Editing an antibody against the endoribonuclease YoeB

The starting design is an antibody Fv that has no dependable modeled position on its target, YoeB from Lactobacillaceae. All complexes here are models, and the binding outcomes are predicted from them, not measured.

Target: MNNWHVQAVKSARKDLKKARQSNLNRALMEIIDTLRTNPYAQTQSFEKLTPPAAGKYSRRLNSQHRVVYIIDIPSHTVTILSAWSHYE

Starting design: VH: EVQLVQSGAEVKKPGESLKISCKGSGYTSTDDEIGWVRQMPGKGLEWMGIINIGDSDTRYSPSFQGQVTISADKSISTAYLQWSSLKASDTAMYYCARANENTERFSFWGQGTLVTVSS VL: DIQMTQSPSSLSASVGDRVTITCRASQSVGDSLNWYQQKPGKAPKLLIYAADILKSGVPSRFSGSGSGTDFTLTISSLQPEDFATYYCQQNYDDDWTFGQGTKVEVK

Here is the predicted structure of the unmutated complex.
């Protein structure tokens, strides 16, 4: 257990709630658990987003929705930036 | 290690005010939510409400809306549950429990605060 | 306003028994269903979340199943430390309602 701290920006909190109140709750919980143990795990369609210098990563909740986050290695912290796209 | 330490047992009379506390330690509180759960003697668990410690965003069960006040002091990682006028029916064990705002499940619980309201 | 009804309210069992507890929601809660264990004089402890995911450190004899309105907690082979009260809780909506509890007692 490598104990990453997972937090979310305020604007992402509504997205997380929407995902939890849908058929995606299990997928969301599995992603959060993965982020706490290894935010680089090669599961859930893990992807480093373009442009690479932005340092953003994503994992898929399903074919339509994803969780987008950044990783701060020195503080061992993952910050969720969005979790439920309107279209994407 | 995460710990939630609640204030001590209370014996009160009807009509008195009361504020009980739940202090977190061993973690940062910036994205933690603290929920309050009532358990009346011999009864089950009842969710009362929840607060985000960092911004004091607060949500109540409809059954408890207007009956109690939930608040926090983020500088000391403490959540509070408060009554302006206690009733005998408020006699119960009160637990605080920590949820991470992203998972919203109660993974850590305080030891409970027994509140006895009698004349 | 989602009501959670557990069945049975209590049961008597022996060590080694398979124990099944059900939880029914008054409307669909998807898989947003958690199970807790509470021993006398102690705070509850989380066992299962998202209907069927075991919390780290929970023995594998515990399992959860179901979605929508009907959920089950199963203890495959009851151990002495499993005599306790079990609660389901939905966190689907803004009102995180608990079931009334199921007490598992020694036979």

Residues are numbered sequentially along each chain, not by an antibody scheme. Binder residues are marked VH or VL, and unmarked ones belong to the target. Each step edits the parent, meaning the best design so far.

Step 1. VH N100 is in CDR-H3, with no contacts that can be assigned. True or false: VH N100D strengthens predicted binding?

Result: False; it is essentially unchanged. Swapping an amide for an acid leaves the binder's placement uncertain.

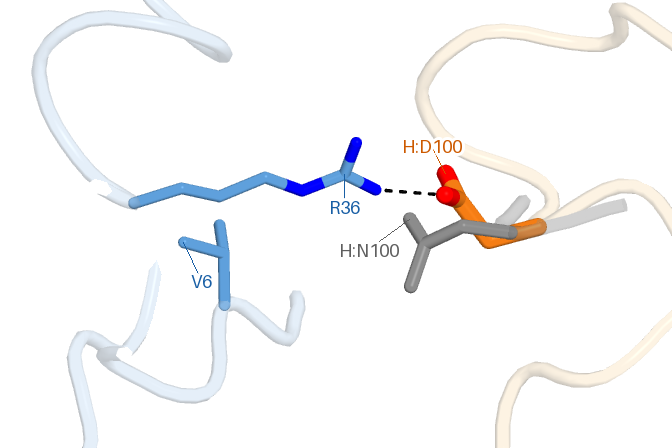
VH N100D near target V6 and R36, with the old side chain gray, the new one orange and target residues blue. These views use one predicted model apiece and draw its polar contacts as dashes; some don't hold up in repeat predictions, and the text doesn't count them.

Step 2. VH E101 and N102 in CDR-H3 and framework VL Y49 have no known partners. Claim: VH E101Y and N102S with VL Y49W make a better predicted binder. Agree or disagree?

Result: Disagree; it is predicted to bind worse. The complex stays ill-defined, and no one edit can be blamed.

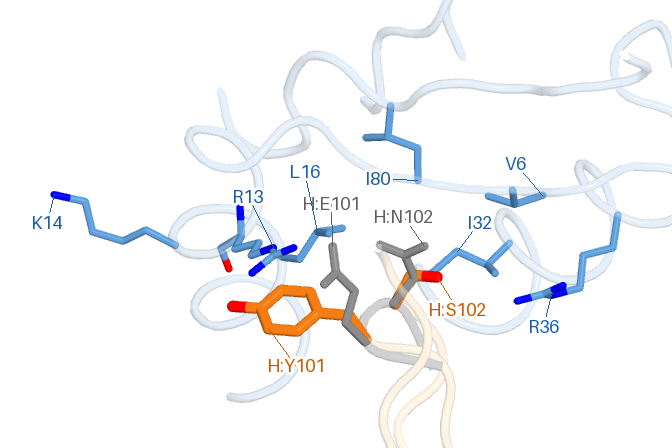
VH N102S and E101Y, with target residues including V6, R13, L16 and I32.

Step 3. Contacts are also unknown for VH R105 (CDR-H3), VL A50 (CDR-L2) and VL D94 (CDR-L3). Were the binder to carry VH R105W with VL A50E and D94I, how would it fare?

Result: Likely worse than the parent. Charge and bulk change together, with no reliable structure to explain the loss.

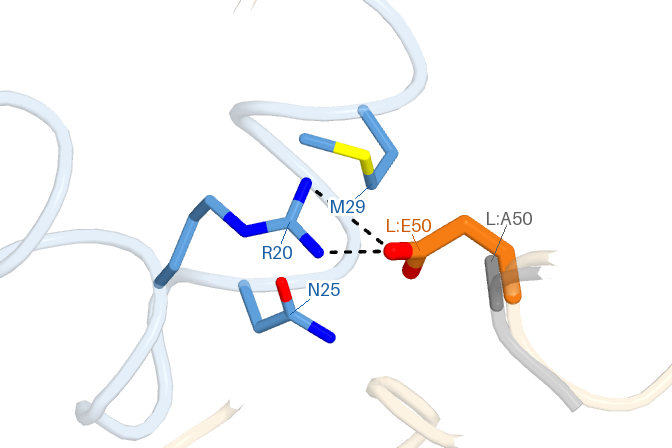
VL A50E near target R20, N25 and M29, with the old binder laid onto the new pose.

Step 4. VL A50 still has no assigned partner. What would you expect from VL A50Q alone?

Result: Expect weaker binding, likely. Both longer side chains tried here appear in poorer designs, hinting at limited room, though the placement remains doubtful.

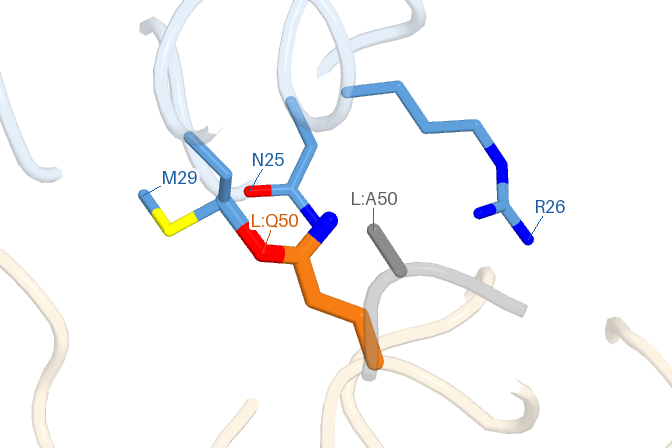
VL A50Q with target N25, R26 and M29.

Step 5. VL I53 in CDR-L2 has no established contacts. Is the VL I53E variant predicted to bind less well than the parent?

Result: Yes, less well. An acid replaces a hydrophobic group, but the model is too uncertain to say why that hurts.

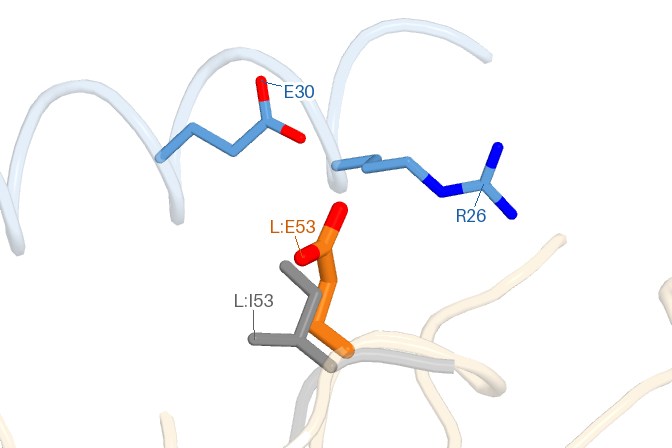
VL I53E with target R26 and E30.

Step 6. VH N102 is a polar CDR-H3 residue with no settled partner. How does VH N102V affect predicted affinity?

Result: It increases greatly, and the binder takes a well-defined position. Valine nestles against Q7 on a strand and I32 on a helix. A compact nonpolar group probably anchors the loop there as asparagine cannot, since a buried amide needs hydrogen-bond partners. This design becomes the parent.

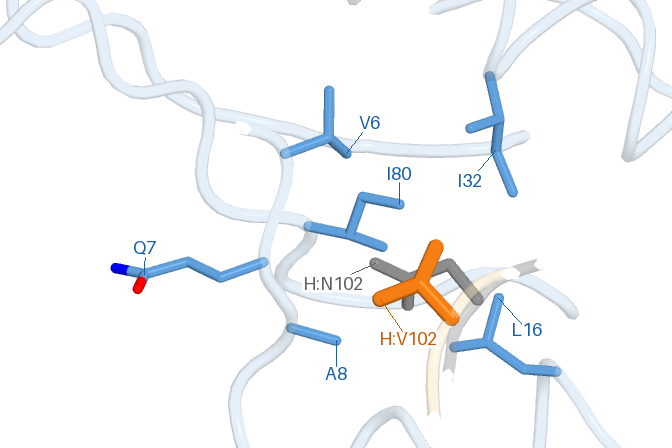
VH N102V among target V6, Q7, A8, L16, I32 and I80.

Step 7. VH D32 in CDR-H1 makes no lasting contact with the target. True or false: VH D32Y strengthens predicted binding?

Result: False; it is about the same. Tyrosine only grazes H5, probably too lightly to matter. VH V102 also reaches L16, but the parent stays.

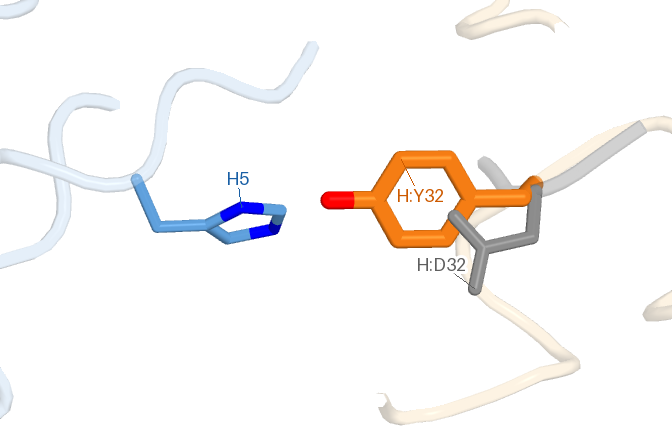
VH D32Y beside target H5.

Step 8. VL G30 in CDR-L1 brushes the loop residues S22 and N23. Claim: VL G30D makes a better predicted binder. Agree or disagree?

Result: Disagree; it is predicted to bind worse. Aspartate rests against both residues and hydrogen-bonds to the N23 backbone, while VL D31 moves its hydrogen bond from the backbone of N25 to the side chain. The added contacts do not explain the loss; glycine's flexibility may matter.

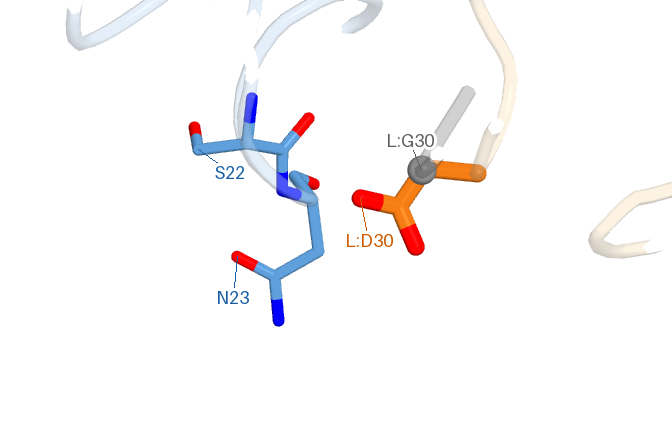
VL G30D against target S22 and N23.

Step 9. In CDR-L3, the VL N91 backbone hydrogen-bonds to R20, VL Y92 lies against Q21 and hydrogen-bonds with it, and VL D93 skims Q21. Were the binder to carry VL N91Q, Y92F and D93T, how would it fare?

Result: Likely better than the parent. Those hydrogen bonds go, VL F92 covers Q21 and S22, and VL Q91 and T93 touch the target only lightly. VH N100 and E101 gain hydrogen bonds to the backbones of V6 and A8, and VH V102 reaches L16. VH E101 loses its packing on R13, and VL D31 its bond to the N25 backbone. Better seating of CDR-H3 may explain the gain, but no single edit can take credit. All three are carried forward.

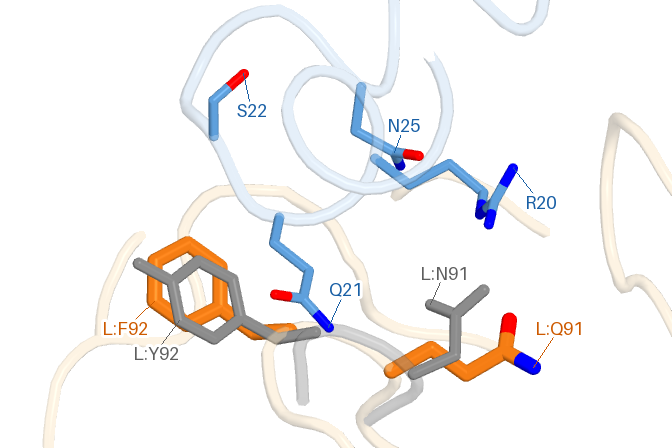
VL Y92F and N91Q with target R20, Q21, S22 and N25.

Step 10. VL S32 in CDR-L1 hydrogen-bonds to the R20 backbone. What would you expect from VL S32L?

Result: Expect much weaker binding. Leucine presses on R20 and Q21 but cannot supply serine's hydrogen bond. VL gains contacts with R26 and M29, while VH V102 leaves L16 and VH T103 leaves M29 and I32. The extra bulk probably levers CDR-H3 off its hydrophobic patch.

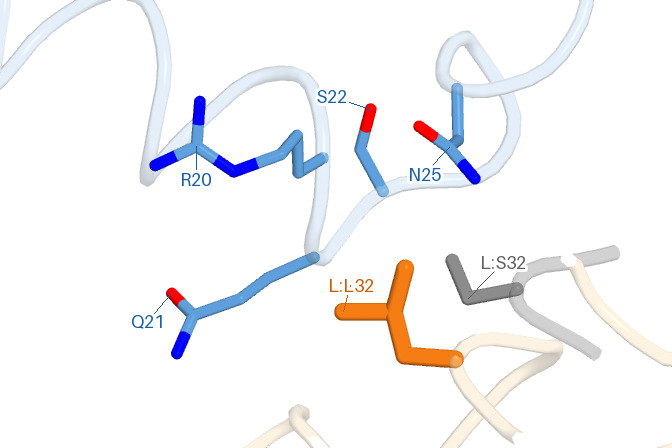
VL S32L with target R20, Q21, S22 and N25.

Step 11. VH D31 (CDR-H1) hydrogen-bonds to H5, VH E104 (CDR-H3) lies along R20 in a salt bridge, and VL W96 (CDR-L3) has no steady partner. Are VH D31N and E104M with VL W96Y predicted to bind less well than the parent?

Result: No, about as well, and the parent stays. VH N31 switches to R13, VH M104 keeps the packing on R20 without the salt bridge, and VL Y96 stays out of contact. CDR-H3 contacts with A8, M29 and I80 drop away. Either these changes offset one another or each matters little.

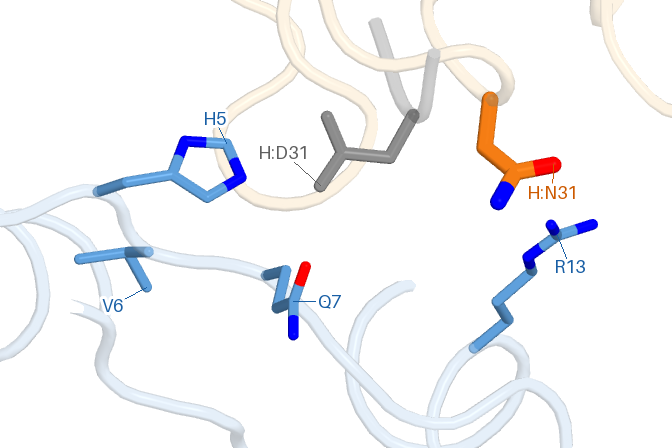
VH D31N with target H5, V6, Q7 and R13.

Step 12. VH R105 forms a salt bridge with D33 but sits near the like-charged R36. How does VH R105N affect predicted affinity?

Result: It decreases. The shorter, neutral asparagine holds no contact with the target, suggesting that the salt bridge is worth more than the repulsion costs.

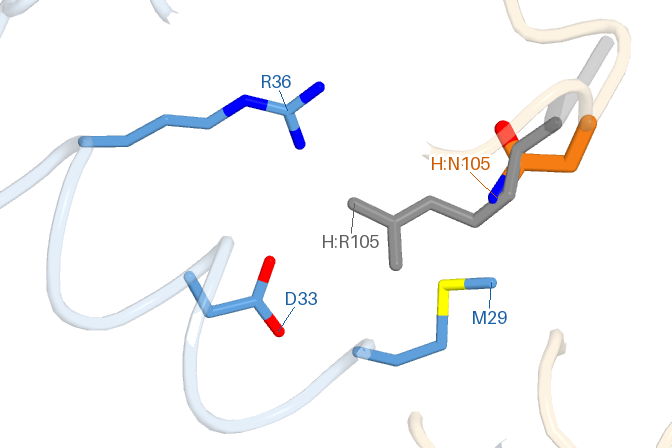
VH R105N with target M29, D33 and R36.

Step 13. VL D52 in CDR-L2 sits against R26 and forms a salt bridge with it. True or false: VL D52S strengthens predicted binding?

Result: False; it is essentially unchanged, so the parent stays. Serine hydrogen-bonds to R26, and a polar partner seems to be enough.

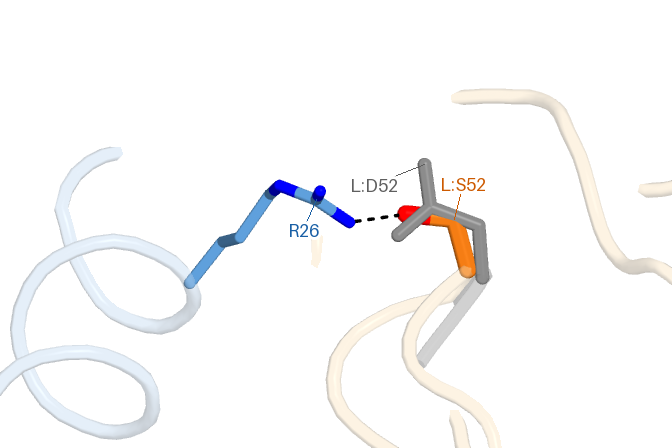
VL D52S beside target R26.

Step 14. VL A50 now tucks against R26 and M29. Claim: VL A50W makes a better predicted binder. Agree or disagree?

Result: Disagree; it is predicted to bind far worse. Tryptophan spreads over R20, N25 and M29, and other VL residues gain contacts. Yet CDR-H3 loses the same contacts with L16, M29 and I32 as in step 10. The ring probably wedges the interface apart, consistent with the poorer outcomes for glutamate and glutamine here.

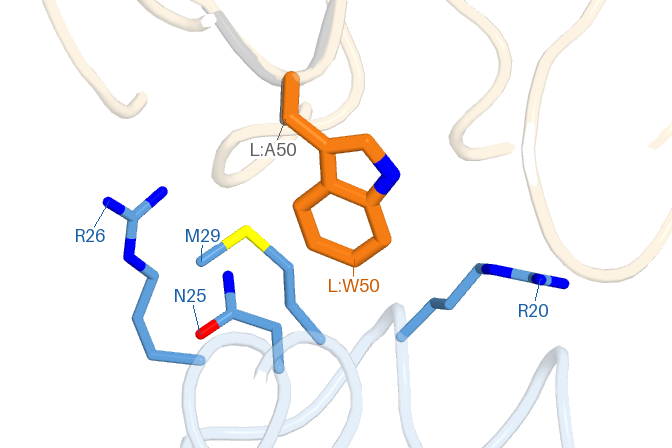
VL A50W near target R20, N25, R26 and M29, with the old binder laid onto the new pose.

Step 15. VH N100 hydrogen-bonds to the V6 backbone and leans on R36, while VH D32 and F106 (CDR-H3) have no steady contacts. Were the binder to carry VH D32Y, N100D and F106Y, how would it fare?

Result: Likely worse than the parent. VH D100 gains a salt bridge with R36 but loses the V6 bond, neither tyrosine engages, and VH V102 slips off I80. Aspartate's lack of a hydrogen-bond donor may matter now that the loop is seated. However, the first two edits were each neutral on earlier parents and the third is untested alone, so the cause is open.

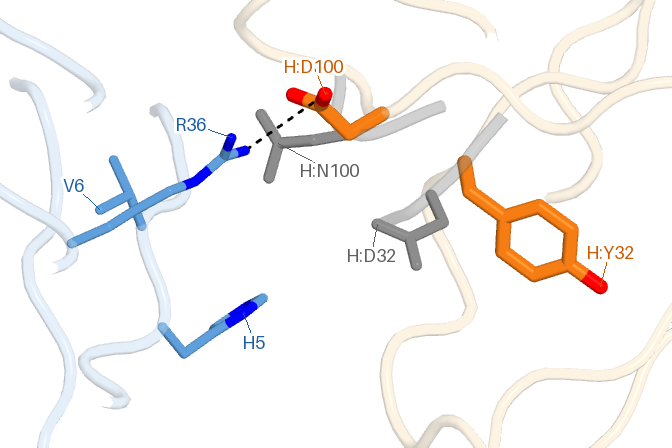
VH N100D and D32Y with target H5, V6 and R36.

Step 16. VL F92 lies across Q21 and S22. What would you expect from VL F92L?

Result: Expect weaker binding, likely. Leucine keeps Q21 and adds a backbone hydrogen bond to it, but loses S22. A flat ring probably covers this surface better.

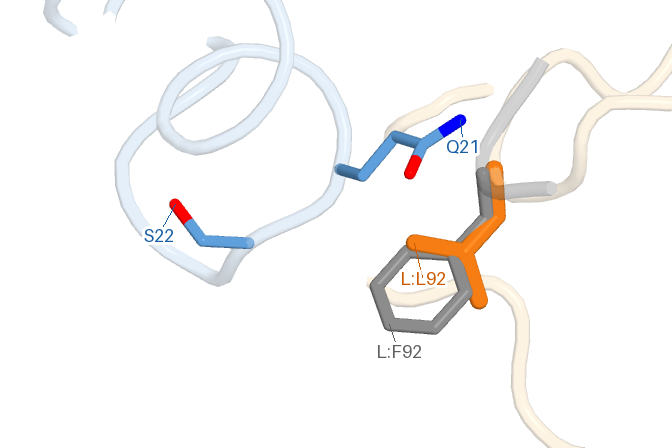
VL F92L with target Q21 and S22.

The best design comes from step 9 and carries VH N102V with VL N91Q, Y92F and D93T. It has a confidently modeled interface and is predicted to bind far better than the start.

Final design: VH: EVQLVQSGAEVKKPGESLKISCKGSGYTSTDDEIGWVRQMPGKGLEWMGIINIGDSDTRYSPSFQGQVTISADKSISTAYLQWSSLKASDTAMYYCARANEVTERFSFWGQGTLVTVSS VL: DIQMTQSPSSLSASVGDRVTITCRASQSVGDSLNWYQQKPGKAPKLLIYAADILKSGVPSRFSGSGSGTDFTLTISSLQPEDFATYYCQQQFTDDWTFGQGTKVEVK

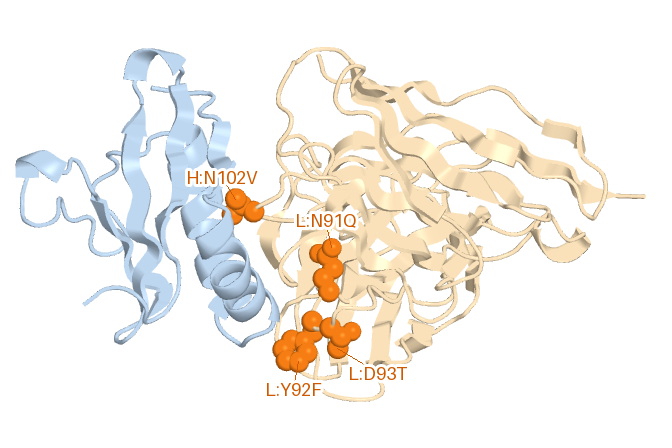
The whole final complex, with the target pale blue, the binder pale orange and side chains that differ from the start as orange spheres.

For this target, the predictions favor a compact hydrophobic anchor at VH 102, where valine meets V6, Q7, L16, I32 and I80, with VH T103 beside it on M29 and I32. They favor arginine at VH 105 for D33, a small hydrogen-bonding serine at VL 32, alanine at VL 50, glycine at VL 30, isoleucine over glutamate at VL 53, and phenylalanine over leucine at VL 92.

In the model, VH N100 and E101 hold the backbone of the target's strand, and binder acids pair with R13, K17, R20 and R26. Not every salt bridge seems essential: serine serves at VL 52, and methionine is tolerated at VH 104 alongside other edits. Above all, the predictions argue against bulk at VL 32 and VL 50, where new VL contacts come at the expense of CDR-H3's hydrophobic grip.